Client: The target is the Type I restriction enzyme R protein N-terminal domain-containing protein from Bacteroidota.

Target sequence: MMALHEIRFNIRTNQEGKEEIFDYWRKKFVALTPEEWVRQQFLNFLVTEKGYPQSLIAVEKLILVNRLSKRFDAVVYNQLRKPVMLIEFKAPTIALSQKTMEQAGRYNLSLKVNYLVISNGAQHYCCKIDHQNETFLFLTEIPEFNQLIG

Starting minibinder: MEDIELVILFRFEEDEDPRIVTIAARVRVKDNGRLSESDVKIQFEFDPGGRVTMRIIQGFSNADVERVFNRYLNLVADRLTAEARRERRRRAQ

A model of the two together, with the target as the first chain:
């Protein structure tokens, strides 16, 4: 049979009997928790379905923008290597709302990054931040990488 | 300590129904150096609301491969669903 595609998972059980999965972004085995599973699946969705280059996604990144320092669960960079999207993950049991996104958007206005995503695996919220007017445009889907403005 | 490598090698089959994406797959498991594999067919059906149902339509011939596949089914299903959505979009172009 001629196969054109490949998916690979590297999983191990540590000495405490807990599962770990190899994370190609951090280049190490990490604990396979519900939140980690959400992160891995969402980031793979960005790469496979939305055309995001894997090398332009950083995981658990401390970011300095306009002299502010904040840690995000993932950061997407544009082709000029500037941060354009900030991503936070929540456990699957935590409900998300538009109010949650508005609060996160306001908290991050000073970072001057154009997109904010919050995901719990079942719900994904994405907004585009209009820094000139300090407003938020809620998007019905995550943009393709080539559609990102920034 | 148990080390598992799960590899899914696959191709898309032709489908007459645009709501259907069929995958012919060879699932390989390396479990502490022991290699096993099994061929399977997996079908995705997309409803008008955008929900997808994944179904094994030609099942495993190797019980050890099936056990590992099912143990990590959430990871596998999410990744294969993403690939099936991408293929469905390609077919619609």
């Amino acid at each position: 049979m001629m196969a054109l595609h490949e998916i690979r998972f590297n999983i191990r059980t540590n000495q405490e009997g807990k599962e770990e999965i190899f994370d190609y972004w951090r280049k190490k085995f990490v604990a396979l928790t519900p939140e980690e599973w959400v992160r891995q699946q969402f980031l793979n969705f960005l790469v496979t379905e939305k055309g995001y280059p894997q090398s332009l996604i950083a995981v658990e990144k401390l970011i300095l923008v306009n002299r502010l320092s904040k840690r995000f669960d993932a950061v997407v960079y544009n082709q000029l290597r500037k941060p354009v999207m900030l991503i936070e993950f929540k456990a699957p049991t935590i409900a998300l709302s538009q109010k949650t996104m508005e609060q996160a958007g306001r908290y991050n206005l000073s970072l001057k990054v154009n997109y904010l995503v919050i995901s719990n695996g079942a719900q994904h919220y994405c907004c585009k931040i209009d820094h000139q007017n300090e407003t938020f445009l809620f998007l019905t889907e995550i943009p393709e990488f080539n559609q990102l403005i920034g | 300590m148990e080390d598992i490598e799960l590899v899914i090698l696959f191709r898309f089959e032709e489908d007459e129904d645009p709501r259907i994406v069929t995958i012919a797959a060879r699932v390989r498991v390396k479990d502490n150096g022991r290699l096993s594999e099994s061929d399977v067919k997996i079908q995705f059906e997309f409803d008008p609301g955008g929900r997808v149902t994944m179904r094994i339509i030609q099942g495993f011939s190797n019980a050890d491969v099936e056990r590992v596949f099912n143990r990590y089914l959430n990871l596998v299903a999410d990744r294969l669903t993403a690939e099936a959505r991408r293929e469905r979009r390609r077919r619609a172009q």

Consultant: All structures and binding effects described here are computed predictions, not laboratory measurements.

Client: With the starting binder as the reference, what do the replacements E5I and R89V do?

Consultant: This design underperforms in silico, so the reference stays. On the binder's first strand, E5 forms a salt bridge with target R8, which uncharged isoleucine only grazes. On its helix, V89 loses arginine's hydrogen bond to the backbone of target E49. Either replacement could be responsible.

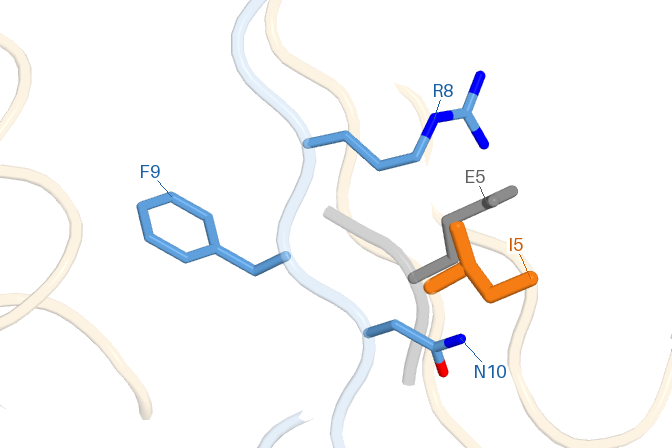
E5I beside target R8, F9 and N10, with the old side chain gray, the new one orange and target residues blue. Only one of the repeated predictions is pictured each time, with dashes for its possible hydrogen bonds; the text counts only contacts that most of the models share.

Client: What about E2A, E5Q, L6R and F12G?

Consultant: They are predicted to be severely damaging and are dropped. No reliable binding arrangement emerges. Binder L6 lies against target F9, so a charge there may be unwelcome, while G12 lacks the ring that meets target H5.

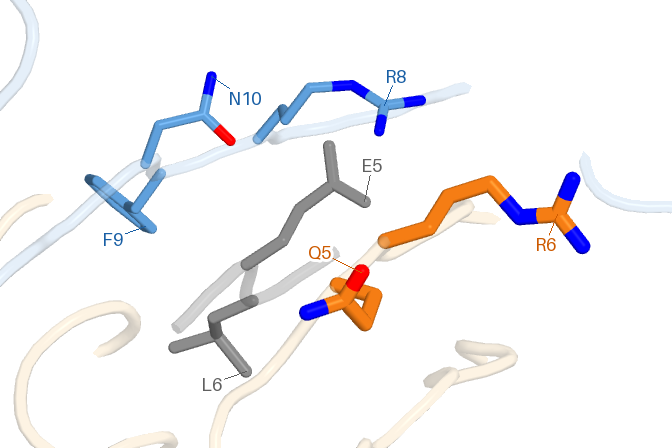
L6R and E5Q, overlaid on the reference pose, near target R8, F9 and N10.

Client: And F10Y with D78A?

Consultant: The pair is predicted to be tolerated, with no gain, and is not kept. Binder Y10 preserves the backbone hydrogen bonds to target L4 and H5 and the packing against H5 and I7. On the helix, A78 still touches target Q41.

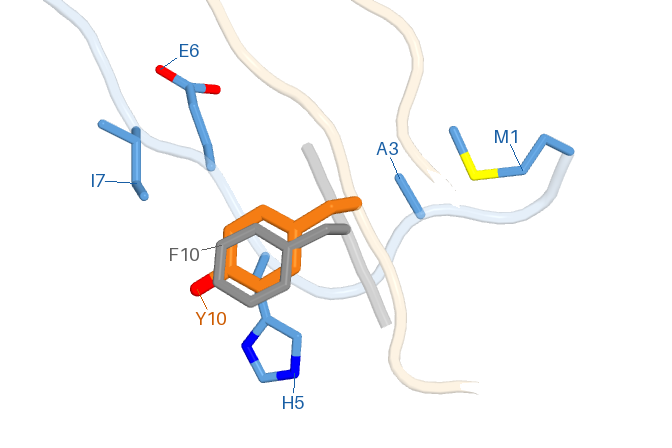
F10Y near target H5, E6 and I7.

Client: How do P48E and A82Q fare?

Consultant: The calculation favors this design, which becomes the reference. Binder A82 hardly reaches the target, whereas the longer, polar glutamine hydrogen-bonds to target N44 and the Q41 backbone and rests against F45. Binder loop position 48 makes no lasting contact either way, so Q82 seems the likelier contributor, though it is not isolated.

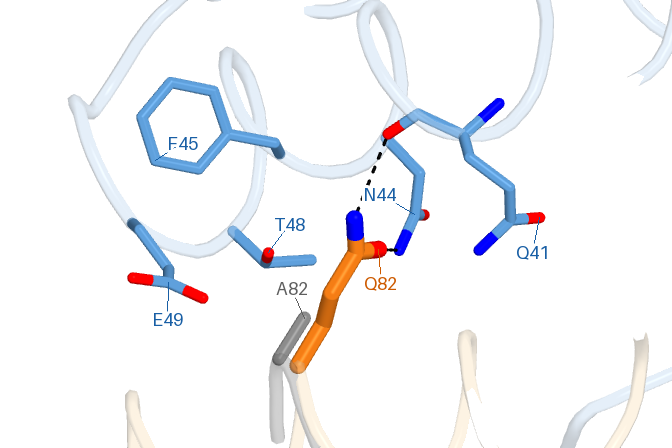
A82Q among target Q41, N44, F45, T48 and E49.

Client: What follows from E5M and F12E?

Consultant: Predicted affinity is about unchanged, and the reference stands. Binder M5 gives up the salt bridge but still lies along target R8, and E12 swaps ring packing for a hydrogen bond to target H5. Binder R86 also gains a bond to that histidine, so gains may offset losses.

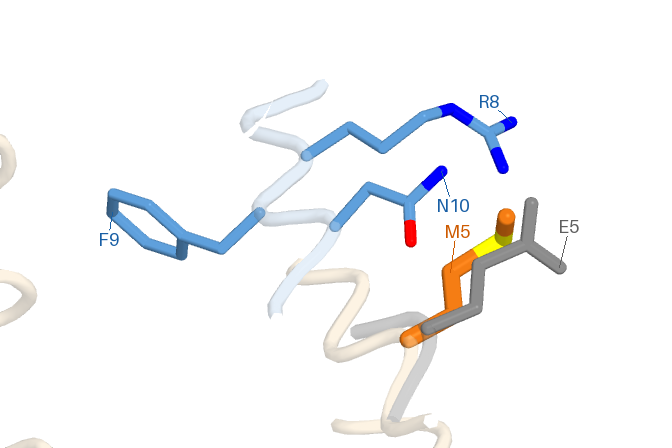
E5M beside target R8, F9 and N10.

Client: Suppose the design has E2Q, E5L, D78L and L80I?

Consultant: It is strongly disfavored by the calculation and discarded, with no trustworthy pose. The leucines cannot reproduce binder E5's salt bridge to target R8 or binder D78's hydrogen bond to target W37, and L80I reshapes a side chain touching target I7. The individual effects cannot be separated.

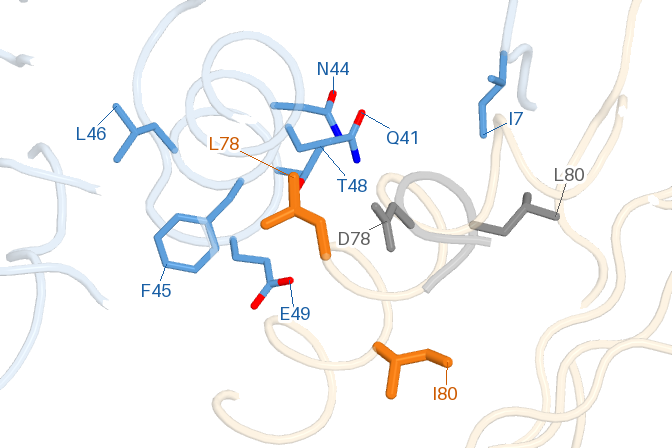
D78L and L80I, overlaid on the reference pose, near target I7, Q41, N44 and F45.

Client: What about E2Q, F12Y, Y72N and E83L?

Consultant: These are expected to reduce affinity sharply and are not kept. The binder cannot be placed with confidence. In the reference, its helix residue Y72 covers target I11 and hydrogen-bonds to target E19. Asparagine may be too short for both jobs, though the other replacements could also matter.

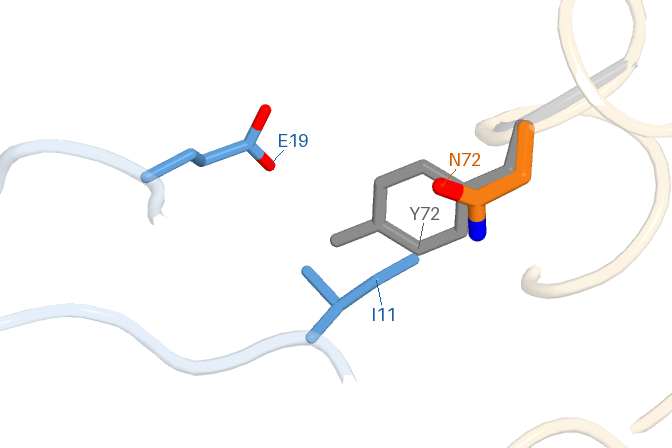
Y72N beside target I11 and E19.

Client: And E2K with D3W?

Consultant: The design performs about the same in silico, so the reference holds. Binder position 2 bonds to target T13 through the backbone, which may explain why charge reversal is tolerated. Binder W3 adds packing against target R12 and F29, while binder M1 leaves target N14.

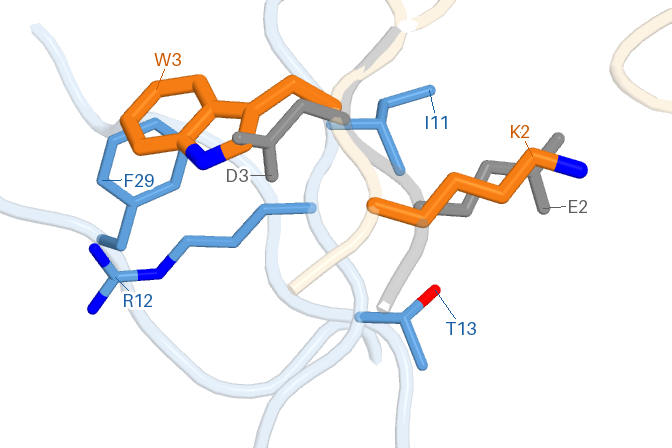
E2K and D3W near target I11, R12, T13 and F29.

Client: What do R11T, V76I, R79W and R88A do?

Consultant: Together they are expected to enhance affinity, giving a new reference. Binder R79 touches target I7, Q41 and N44; tryptophan keeps these and adds R8, F9 and W37. The slightly larger I76 now settles against target F9. Binder T11 shifts from target M1 to L4, and position 88 stays out of contact. Fuller coverage of a largely hydrophobic patch plausibly helps, but the credit belongs to the set.

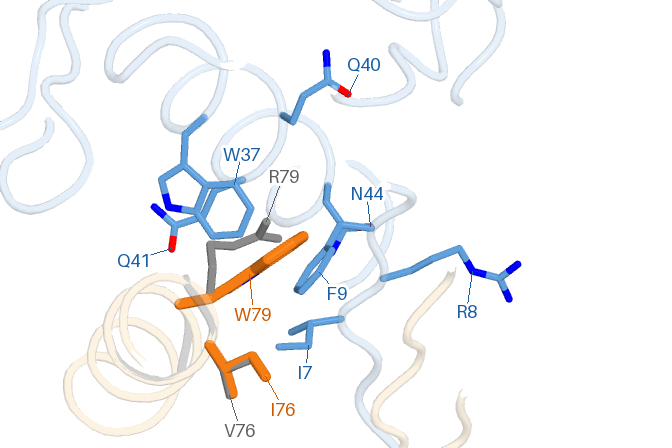
R79W and V76I, with the old binder overlaid on the new pose, near target I7, F9, W37 and Q41.

Client: How about V7T, L75E, W79R and Q82A?

Consultant: This design underperforms badly in silico and is set aside, with no dependable complex to inspect. Binder L75 and W79 both lean on target W37, so placing charges at these hydrophobic contacts is a possible cause.

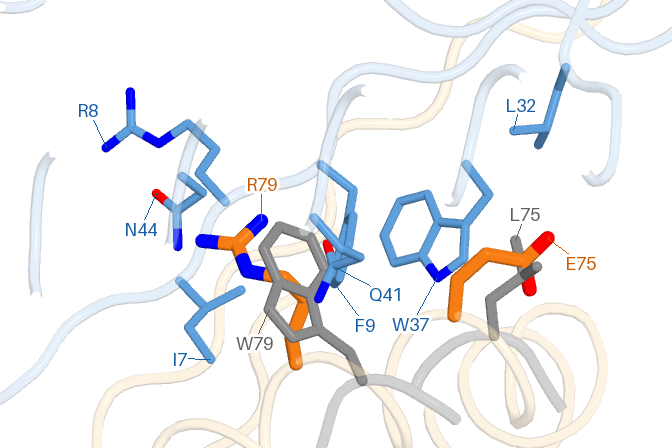
W79R and L75E near target I7, F9, L32 and W37.

Client: And I76V with R86W?

Consultant: They are predicted to be neutral, and neither is adopted. Binder V76 still reaches target F9. Binder W86 keeps arginine's contact with target F45 and adds H124, without a net benefit for the pair.

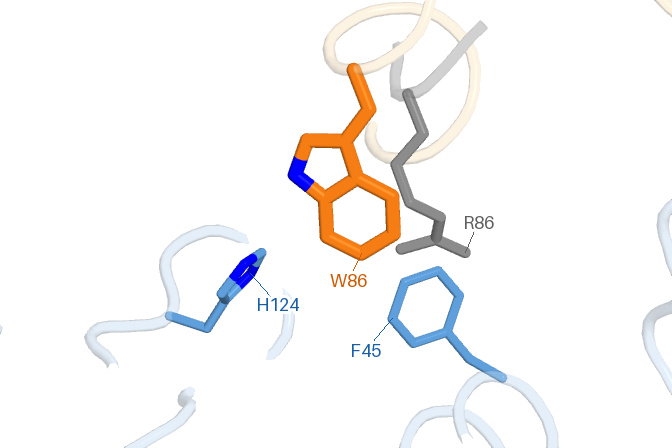
R86W beside target F45 and H124.

Client: What happens with E2D, L9I, I76V and W79Q?

Consultant: The calculation disfavors them, leaving the reference in place. Binder Q79 holds target I7 and F9 but loses R8, W37, Q41 and N44, and binder V76 only brushes F9. On the strand, D2 keeps its backbone bond and I9 moves from target E6 to L4. Since I76V is tolerated alongside R86W, losing the broad ring at 79 is a likelier explanation.

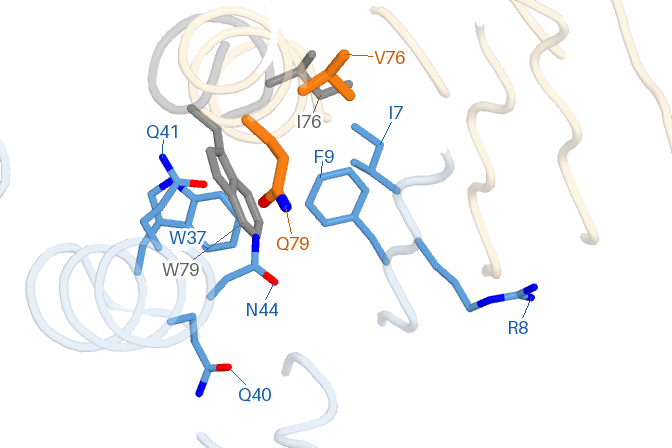
W79Q and I76V near target I7, F9, W37, Q41 and N44.

Client: What about S36A and Q82A?

Consultant: This design outperforms the reference in silico and takes its place. The local contacts do not explain why: binder position 36, on the third strand, has no stable target contact, and position 82 only skims the target before and after, glutamine having already lost its earlier hydrogen bonds. Elsewhere, binder L75 gains contact with target L32, while binder E5 loses its salt bridge.

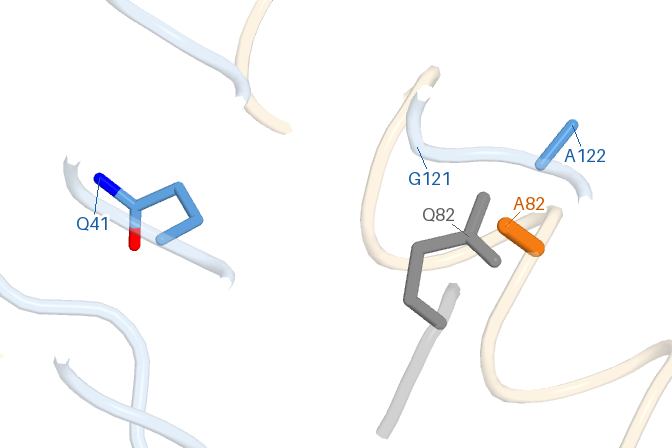
Q82A near target Q41, G121 and A122.

Client: And E2N with L75Q?

Consultant: The pair is predicted to be damaging and is rejected. Binder N2 retains the backbone bond to target T13. Binder Q75 still touches target W37 but loses leucine's backbone hydrogen bond to it and the packing against target L32, suggesting that this site prefers a nonpolar side chain.

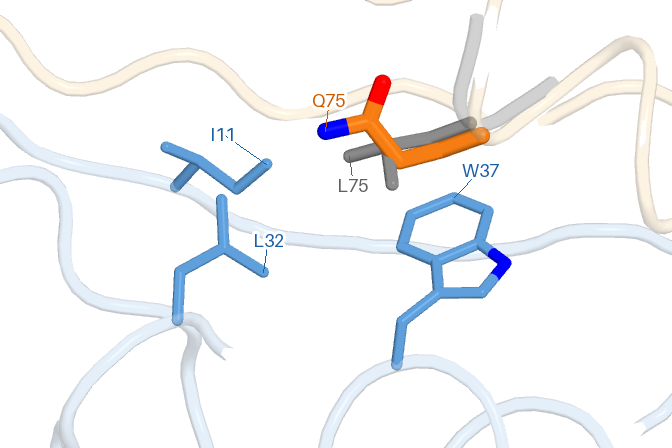
L75Q near target I11, L32 and W37.

Client: What do D3L, I4Q, L6W and F10L give?

Consultant: A large drop in affinity is expected, so the reference remains. The bound arrangement is uncertain. In the reference, binder I4, L6 and F10 pair through their backbones with target I11, F9 and H5. Extra bulk at 6 or a missing ring at 10 might disturb that pairing.

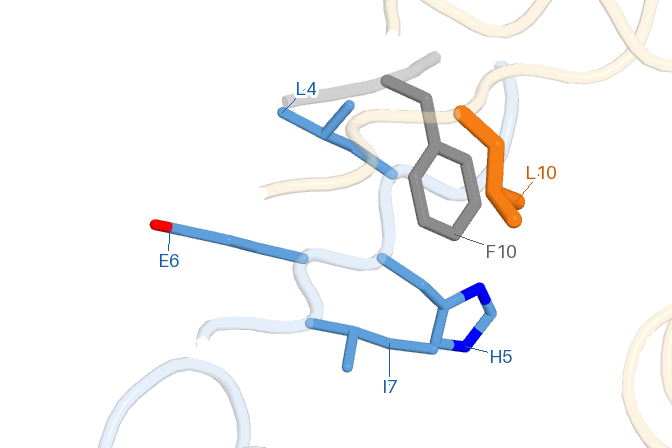
F10L beside target L4, H5, E6 and I7.

Client: Which design is best overall?

Consultant: The one carrying R11T, S36A, P48E, V76I, R79W and R88A, with position 82 back to alanine. It far outperforms the start in silico.

Final sequence: MEDIELVILFTFEEDEDPRIVTIAARVRVKDNGRLAESDVKIQFEFDEGGRVTMRIIQGFSNADVERVFNRYLNLIADWLTAEARREARRRAQ

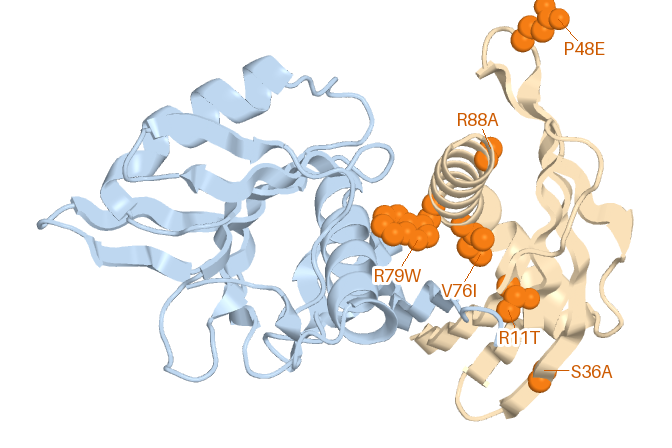
The final complex, with the target pale blue, the binder pale orange and side chains that differ from the start as orange spheres.

Client: So what does this target want from a binder?

Consultant: The predictions favor a strand whose positions 2, 4, 6, 8 and 10 pair backbone to backbone with target T13, I11, F9, I7 and H5. The favored designs keep leucine at binder position 6 and an aromatic ring at 10, while 2, 3, 5 and 12 accept some variety.

On the binder's helix, they favor Y72 linking target I11 and E19, R71 pairing with that same glutamate, and hydrophobic L75, I76, W79 and L80 covering target I7, F9, L32, W37 and F42. They disfavor designs with arginine or tryptophan at binder position 6, asparagine at 72, or polar residues in place of L75 or W79. Because every design combines replacements, these preferences for single positions remain inferences.